# Fitting a minibinder to a bacterial acetyltransferase

How can a small protein cover a greasy patch while also satisfying the charged side chains and exposed backbone around it? That is the chemical problem posed by this site on a bacterial acetyltransferase of the GNAT family, where helices, strands and loops meet.

Target sequence: MQHTQHTPTPGTEPSRREPDGPEPVVQLTDTPAEEDLARIAAALDEFNVAETGVDDRRPLAVLVKDPGTGRVLGGMSGHTSLGLLFVESFHLPDELRGSGFGTAVLRAAEDEARRRGCRNAVLYTLSFQAPGFYEKHGWQVFGDVPCEPPGTSRVFMTKALT

Starting minibinder, 89 residues: NLSKEELINILVYKLIKNADDDDDDDDDYYARYFKGIIKLSSGEEVTPEEKAEIKKENPEAYELYESIKENGISLIEFMKKKKEFKKSQ

Predicted complex (target, then binder):
């Protein structure tokens, strides 16, 4: 990191004073503090609110709870913001697949997003997960980015909720 | 005084028999059934009107859900047993 003083006015020798402390630096880390990440997210959110005049980010989850035990078995989580539904996580255990639970969870999330006034939805998934499930429900691929291992990709999907 | 295992077996049998009886009816029998399960399982409070509609549209699914809930039956074990029974048919 650079630890330097700005040079004095042109035509004079630099003063001999020490810097008062560390200068601002660009720092890379793969162990960021949670507080620092929260500061970045809050700053971006504040900027977006100022630009749009809208502060409407709202979490959304559709949970599949075991009625006998009360335990959450799976479902989806995400949020709505600026007329968009973001589906961030979607998971069901194998025992619940192929029996309509996935359809019910996705439909409930879409219906709540519509009730909130959302007009579009977006998600991304991996090509070996189930993009065909989303396509069957009217989602369309709009982007595909190769990733590891070879032959796989990150698939970006959208759906109009109108 | 049925054990949970005995009750699971009875409820699985009823579910599969009703699905077979509905072969000529609406394809979305499981979607209607699971809509009630999802609504009641999501932790959202089901309104009396929603409860009445589920009971009217599919009374067997409603009674099945209530039996699973009242007896503390694991939905995972119930669905696993259902799939195993279905394969043996």
């Amino acid at each position: 990191m650079q630890h330097t003083q700005h040079t004095p006015t042109p035509g004079t020798e630099p003063s001999r004073r020490e810097p008062d402390g560390p200068e601002p630096v660009v720092q890379l880390t793969d162990t960021p503090a949670e507080e620092d990440l929260a500061r970045i997210a809050a700053a971006l959110d504040e900027f977006n609110v100022a630009e749009t005049g809208v502060d409407d980010r709202r979490p959304l989850a559709v949970l599949v709870k075991d009625p006998g035990t009360g335990r959450v078995l799976g479902g989806m989580s995400g949020h709505t913001s600026l007329g968009l539904l973001f589906v961030e996580s979607f998971h069901l255990p194998d025992e619940l697949r192929g029996s309509g639970f996935g359809t019910a969870v996705l439909r409930a999330a879409e219906d709540e997003a519509r009730r909130r006034g959302c007009r579009n939805a977006v998600l991304y998934t991996l090509s070996f997960q189930a993009p065909g499930f989303y396509e069957k429900h009217g989602w369309q691929v709009f982007g595909d980015v190769p990733c590891e291992p070879p032959g796989t990709s990150r698939v970006f999907m959208t759906k109009a909720l109108t | 005084n049925l054990s949970k295992e005995e009750l699971i077996n009875i409820l699985v049998y009823k579910l599969i028999k009703n699905a077979d009886d509905d072969d000529d009816d609406d394809d979305d029998y499981y979607a209607r059934y699971f809509k009630g399960i999802i609504k009641l399982s999501s932790g959202e409070e089901v309104t009396p009107e929603e409860k009445a509609e589920i009971k009217k549209e599919n009374p067997e699914a409603y009674e099945l859900y209530e039996s699973i809930k009242e007896n503390g039956i694991s939905l995972i074990e119930f669905m696993k047993k259902k799939k195993e029974f279905k394969k043996s048919q």

Every structure and every verdict on binding here comes from computation, with no experimental measurement behind it. Each mutant is built from, and compared with, the best design so far, called the working design.

## Binder helices 5 and 2 at the hydrophobic patch

Problem: Binder Ile76, in helix 5, rests against target Leu73, Pro93, Glu95 and Leu96. What does Ile76Leu do?

Solution: The mutant comes out level in the prediction, and isoleucine stays. Leucine reaches the same target residues, which suggests that the position tolerates a different branching pattern at the same size and hydrophobicity.

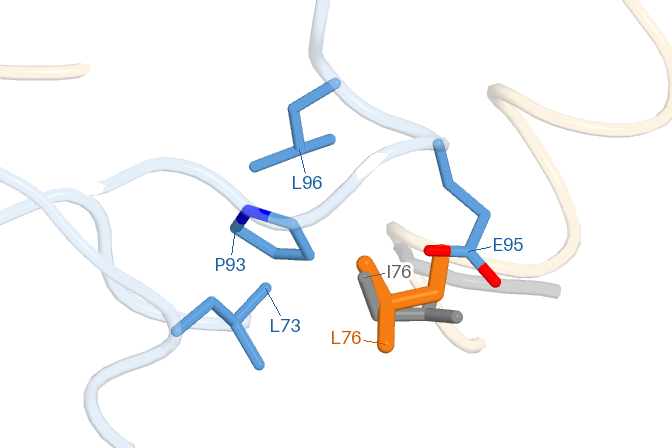
Ile76Leu, with the old side chain in gray, the new one in orange, and target Leu73, Pro93, Glu95 and Leu96 in blue. The close-ups each come from a single predicted structure, whose polar contacts are dashed; the discussion ignores those that don't recur across predictions.

Problem: Neighboring binder Leu75 nestles among target Asp66, Pro67, Leu73, Leu96 and Phe101, and its backbone hydrogen-bonds to Asp66. How does Leu75Tyr fare?

Solution: It comes out far behind in the prediction and has no reliable pose. Tyrosine's ring and hydroxyl are probably too bulky or too polar for the space that leucine fills.

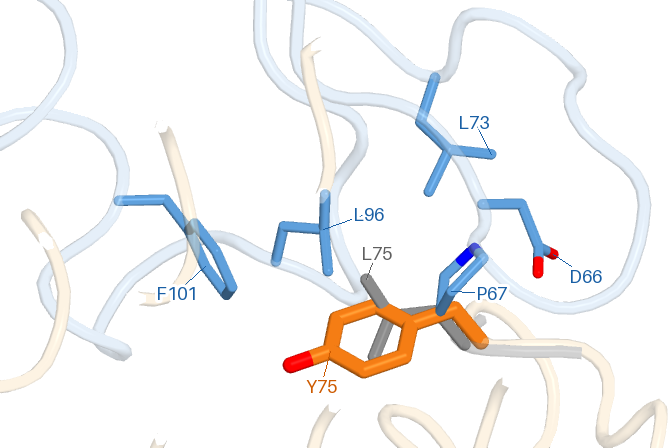
Leu75Tyr among target Asp66, Pro67, Leu73, Leu96 and Phe101.

Problem: Ser42Asn/Leu75Glu puts a charge in that same space and alters a helix 2 serine that has no steady target contact. What follows?

Solution: The prediction puts this mutant far behind, with its placement uncertain. Burying a carboxylate among hydrophobic groups is a likely cost, although the two edits cannot be separated.

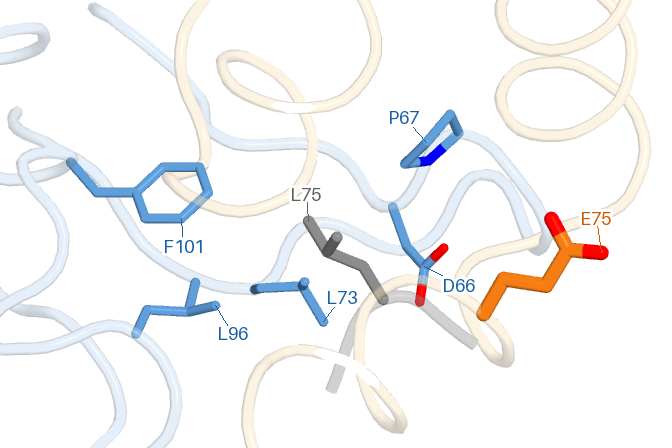
Leu75Glu laid onto the working design's pose, near target Leu73, Leu96 and Phe101.

Problem: Binder Phe34, in helix 2, lies against target Phe101. What happens with Phe34Asp/Ser42Asn, which repeats the serine edit?

Solution: This pair also comes out far behind, and no dependable complex is predicted. Aspartate may be poorly solvated beside the target's aromatic ring. However, Ser42Asn is never tested alone and could contribute to both setbacks.

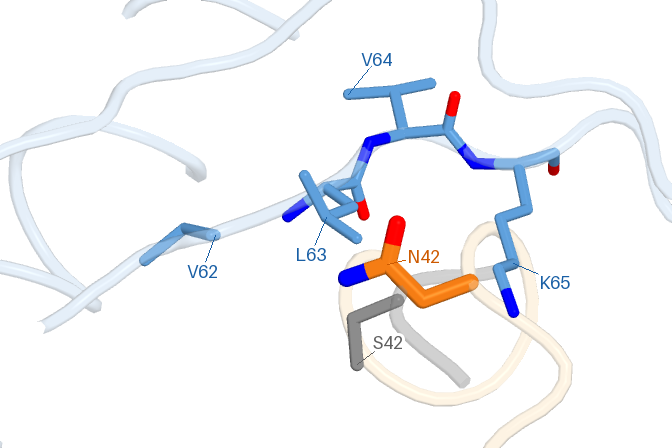
Ser42Asn overlaid on the working design's pose, beside target Val62, Leu63, Val64 and Lys65.

Problem: Binder Lys83, in helix 5, hydrogen-bonds to the backbone of target Asp94, Glu95 and Arg97, while binder loop residue Gly72 grazes target Gly68. Where does Gly72Leu/Lys83Tyr land?

Solution: It lands far behind in the prediction, without a trustworthy pose. Tyrosine cannot serve several backbone carbonyls as lysine's ammonium group can, and leucine may restrict a turn that glycine allows. Either could explain the result.

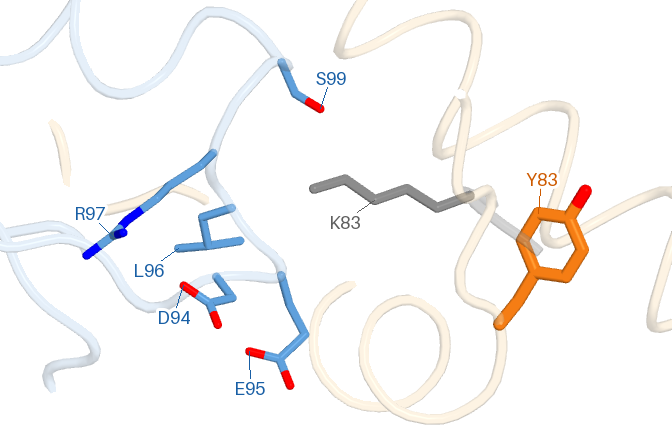
Lys83Tyr placed on the working design's pose, with target Asp94, Glu95 and Arg97.

Problem: Binder Ile38, in helix 2, touches target Val64 and Ala104, and binder Ile76 meets target Leu73, Pro93, Glu95 and Leu96. What comes of Ile38Glu/Ile76Glu?

Solution: The mutant falls far behind, and its predicted position is unreliable. Both edits bring charge onto nonpolar surface, and Glu76 may also repel target Glu95. Their separate shares are unknown.

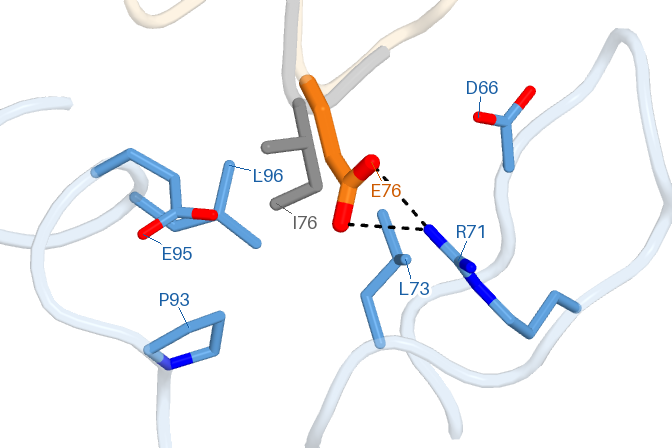
Ile76Glu near target Leu73, Pro93, Glu95 and Leu96.

Problem: Phe34Asn/Lys82Met replaces the binder ring beside target Phe101 and a helix 5 lysine that skims target Ser99. How does it compare?

Solution: The prediction is about even, so neither edit is kept. Asn34 still touches target Phe101 and hydrogen-bonds to the backbone of Ser99, which Met82 only brushes. A ring at position 34 thus seems dispensable in this pairing, perhaps because the hydrogen bond offsets lost packing.

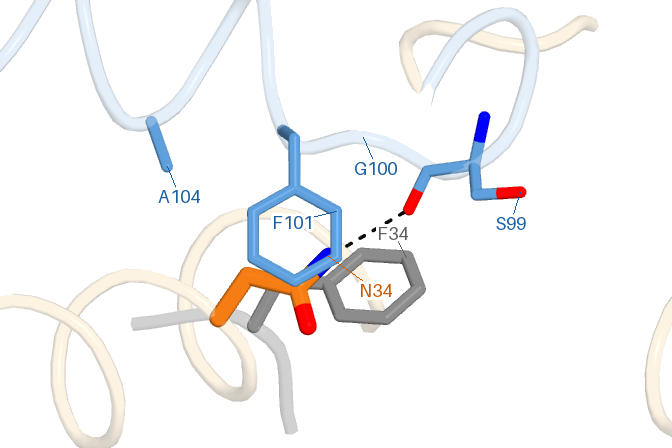
Phe34Asn beside target Ser99, Gly100, Phe101 and Ala104.

## The target loop around Pro67

Problem: Binder Ile68, in helix 4, leans on target Pro67, and binder loop residue Ile73 lightly touches target Asp66 and Gly68. What is the effect of Ile68Ser/Ile73Val?

Solution: It comes out far behind in the prediction, with no clear docking arrangement. Both side chains shrink. Losing hydrophobic cover over the proline ring is a plausible cause, though neither edit is isolated.

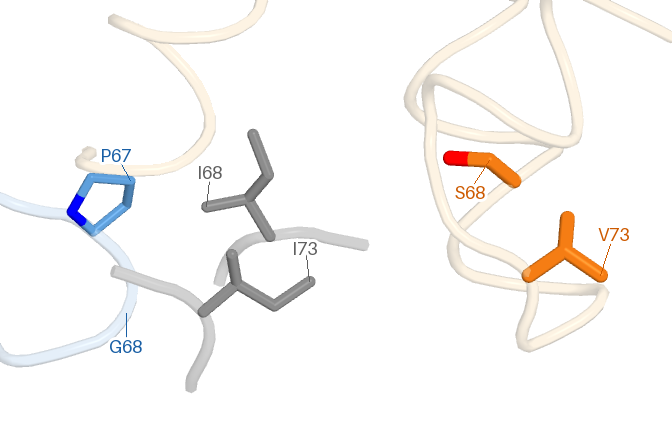
Ile68Ser/Ile73Val laid onto the working design's pose, by target Pro67 and Gly68.

Problem: Ser74, in the same binder loop, makes glancing contact with target Asp66 and Thr69. Does Ser74Asn change anything?

Solution: This mutant comes out behind, and the predicted pose is doubtful. The old contacts explain little, but a small side chain may fit best where the two loops approach.

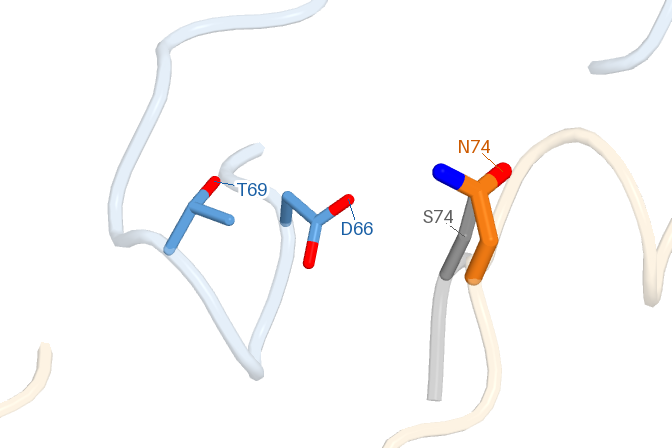
Ser74Asn with target Asp66 and Thr69.

Problem: Ile73Leu/Ser74Asn repeats that edit and reshapes the binder isoleucine bordering target Asp66 and Gly68. What does the combination do?

Solution: It too trails in the prediction and lacks a reliable pose. Leucine does not rescue the asparagine edit, and the starting sequence remains the working design.

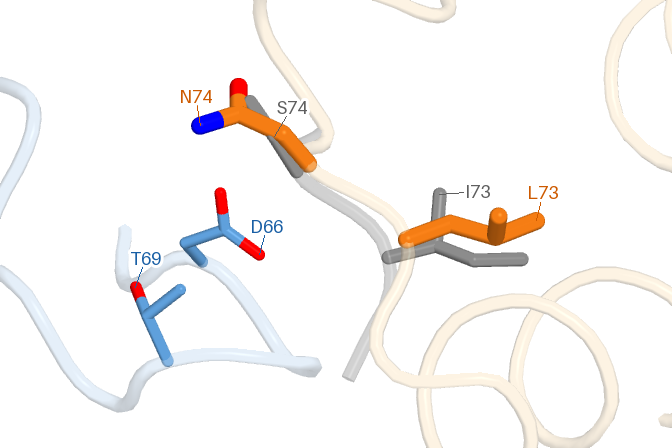
Ile73Leu/Ser74Asn near target Asp66 and Thr69.

## The rim of the site

Problem: Binder Tyr30, in helix 2, only just reaches target Ser99. How does Tyr30Glu turn out?

Solution: It comes out ahead in the prediction and becomes the working design. Glu30 hydrogen-bonds to the backbone of target Gly100, while binder Leu75 loses its packing against target Asp66 and Leu96. A carboxylate suits an exposed backbone NH, which may account for the gain.

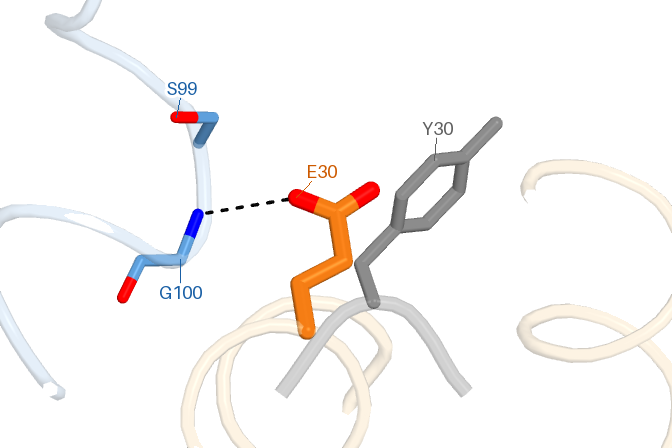
Tyr30Glu beside target Ser99 and Gly100.

Problem: Binder Asp28, in helix 2, forms a salt bridge with target Arg107, and binder Ile68 sits on target Pro67. What does Asp28Glu/Ile68Leu bring?

Solution: The prediction places it ahead, and both edits are carried forward. Each new residue keeps its predecessor's partner. Elsewhere, binder Ser74 gains a hydrogen bond to target Asp66 and binder Leu75 regains target Leu96, while binder Ala31 loses touch with target Ala104. Similar chemistry with altered reach may let the binder settle better, but neither edit can be credited alone.

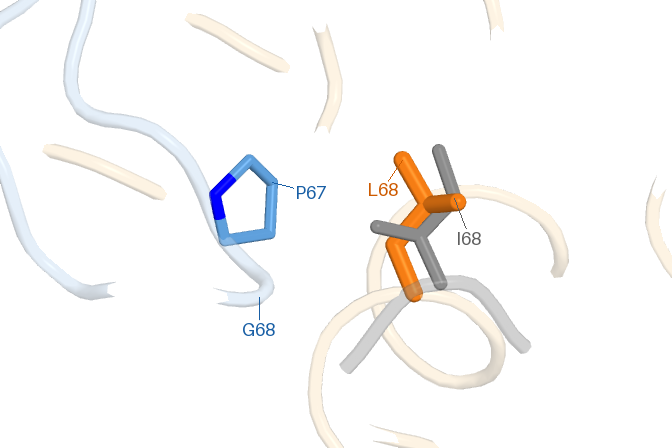
Ile68Leu next to target Pro67 and Gly68.

Problem: Binder Glu30 bonds to the backbone of target Gly100, and binder Ile37, in helix 2, now just grazes target Pro67. Where does Glu30Tyr/Ile37Val come out?

Solution: It comes out ahead in the prediction and is the new working design. The restored Tyr30 lies against target Ser99, and Val37 still grazes Pro67. Binder Phe34 loses contact with target Gly100, as does binder Ile38 with target Val105. Since glutamate earlier beat tyrosine, the gain may come from valine, or from tyrosine fitting better after the intervening edits. The contacts do not settle it.

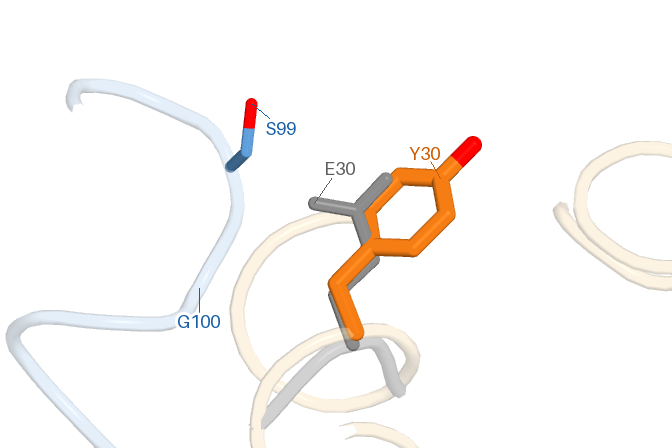
Glu30Tyr with target Ser99 and Gly100.

Problem: Binder Ser88, near the end of helix 5, has no lasting contact with the target. What does Ser88Ala do?

Solution: The prediction is essentially unchanged, and serine stays. Alanine makes no steady contact either, presumably because the position is too remote.

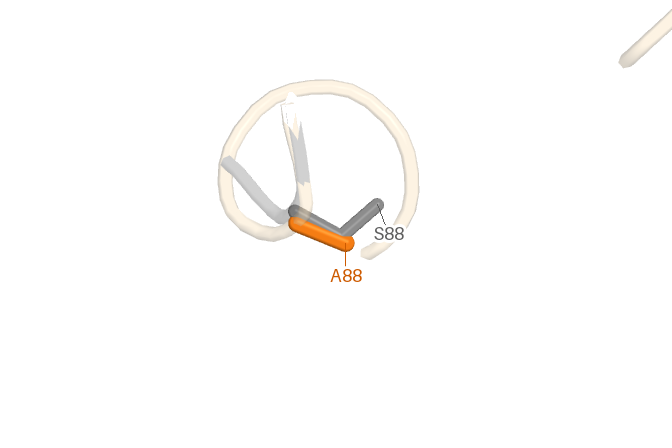
Ser88Ala, with no target residue close enough to draw.

Problem: Binder Val37 and Lys82 make marginal contact with target Pro67 and Ser99, respectively. How does Val37Ile/Lys82Leu fare?

Solution: The mutant comes out behind in the prediction and is dropped. Ile37 still only brushes Pro67, and Leu82 has no steady partner. Binder Ile38 regains target Val105, while binder Ala31 loses target Gly100. The result fits a preference for valine at 37, although the lysine edit could also be responsible.

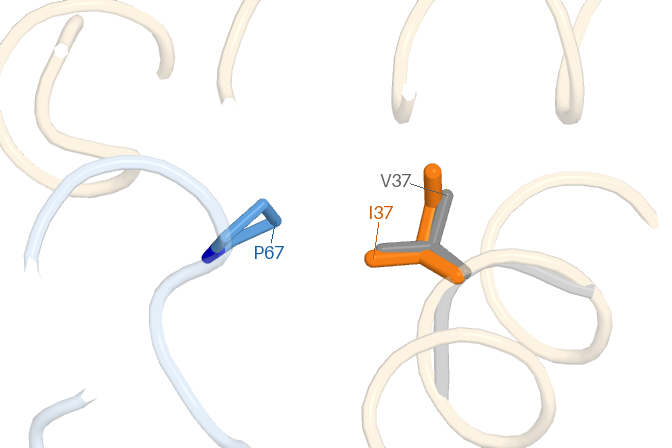
Val37Ile near target Pro67.

Problem: Binder Tyr65, in helix 4, presses against target Pro67. What happens when Tyr65Phe removes its hydroxyl?

Solution: It comes out far behind in the prediction, so tyrosine is retained. Phe65 scarcely reaches the proline, although binder Val37 and Ile38 gain contacts with target Phe101 and Val62, respectively. The hydroxyl may help position the ring, but the contacts do not explain so large a loss.

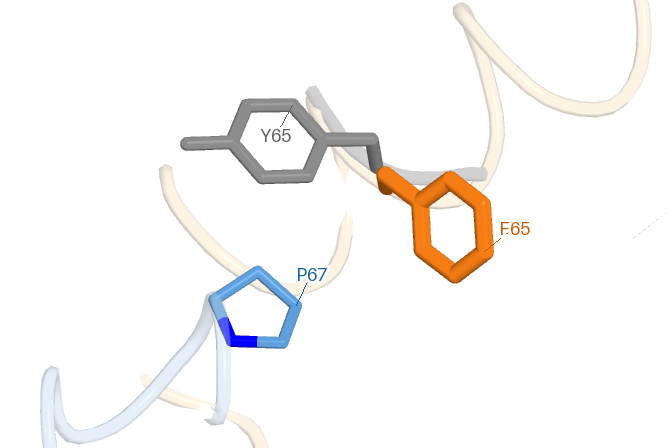
Tyr65Phe beside target Pro67.

## The whole interface

The best design is Asp28Glu/Ile37Val/Ile68Leu, with position 30 back at tyrosine. It comes out far ahead of the start in the prediction, and its interface is modelled with confidence.

Final sequence: NLSKEELINILVYKLIKNADDDDDDDDEYYARYFKGVIKLSSGEEVTPEEKAEIKKENPEAYELYESLKENGISLIEFMKKKKEFKKSQ

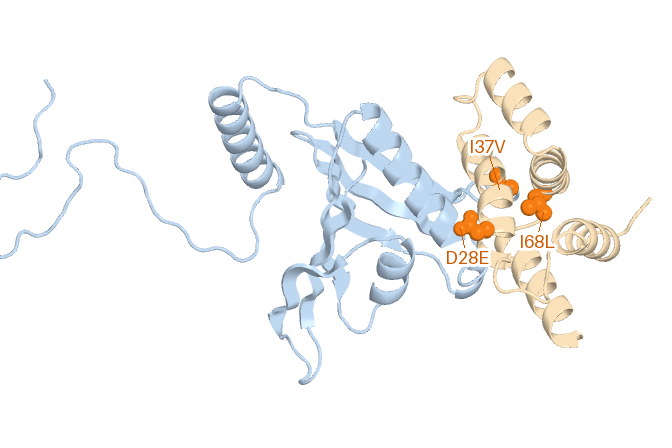
The final complex, with the target in pale blue, the binder in pale orange and the side chains of Asp28Glu/Ile37Val/Ile68Leu as orange spheres.

The predictions favor a hydrophobic center. Binder Leu75, Ile76 and Met79 together cover target Leu73, Leu96 and Phe101, with leucine serving equally at 76. Binder Phe34 and Ile38 extend that cover over target Phe101, Val64 and Ala104, although asparagine at 34 is tolerated alongside Met82. Around target Asp66 and Pro67, the preferred binder residues are tyrosine at 65, an aliphatic side chain at 68 and a small serine at 74.

At the rim, the favored design pairs acidic binder residues 27 and 28 with target Lys136 and Arg107, respectively, and offers binder Lys83 to the target backbone. Position 30 can take glutamate or tyrosine, depending on context.

The predictions argue against tyrosine at binder position 75, asparagine at 74 and phenylalanine at 65. With less certainty, because the edits come in pairs, they also discourage negative charge at 34, 38, 75 or 76, serine at 68, and bulky replacements for Gly72 and Lys83.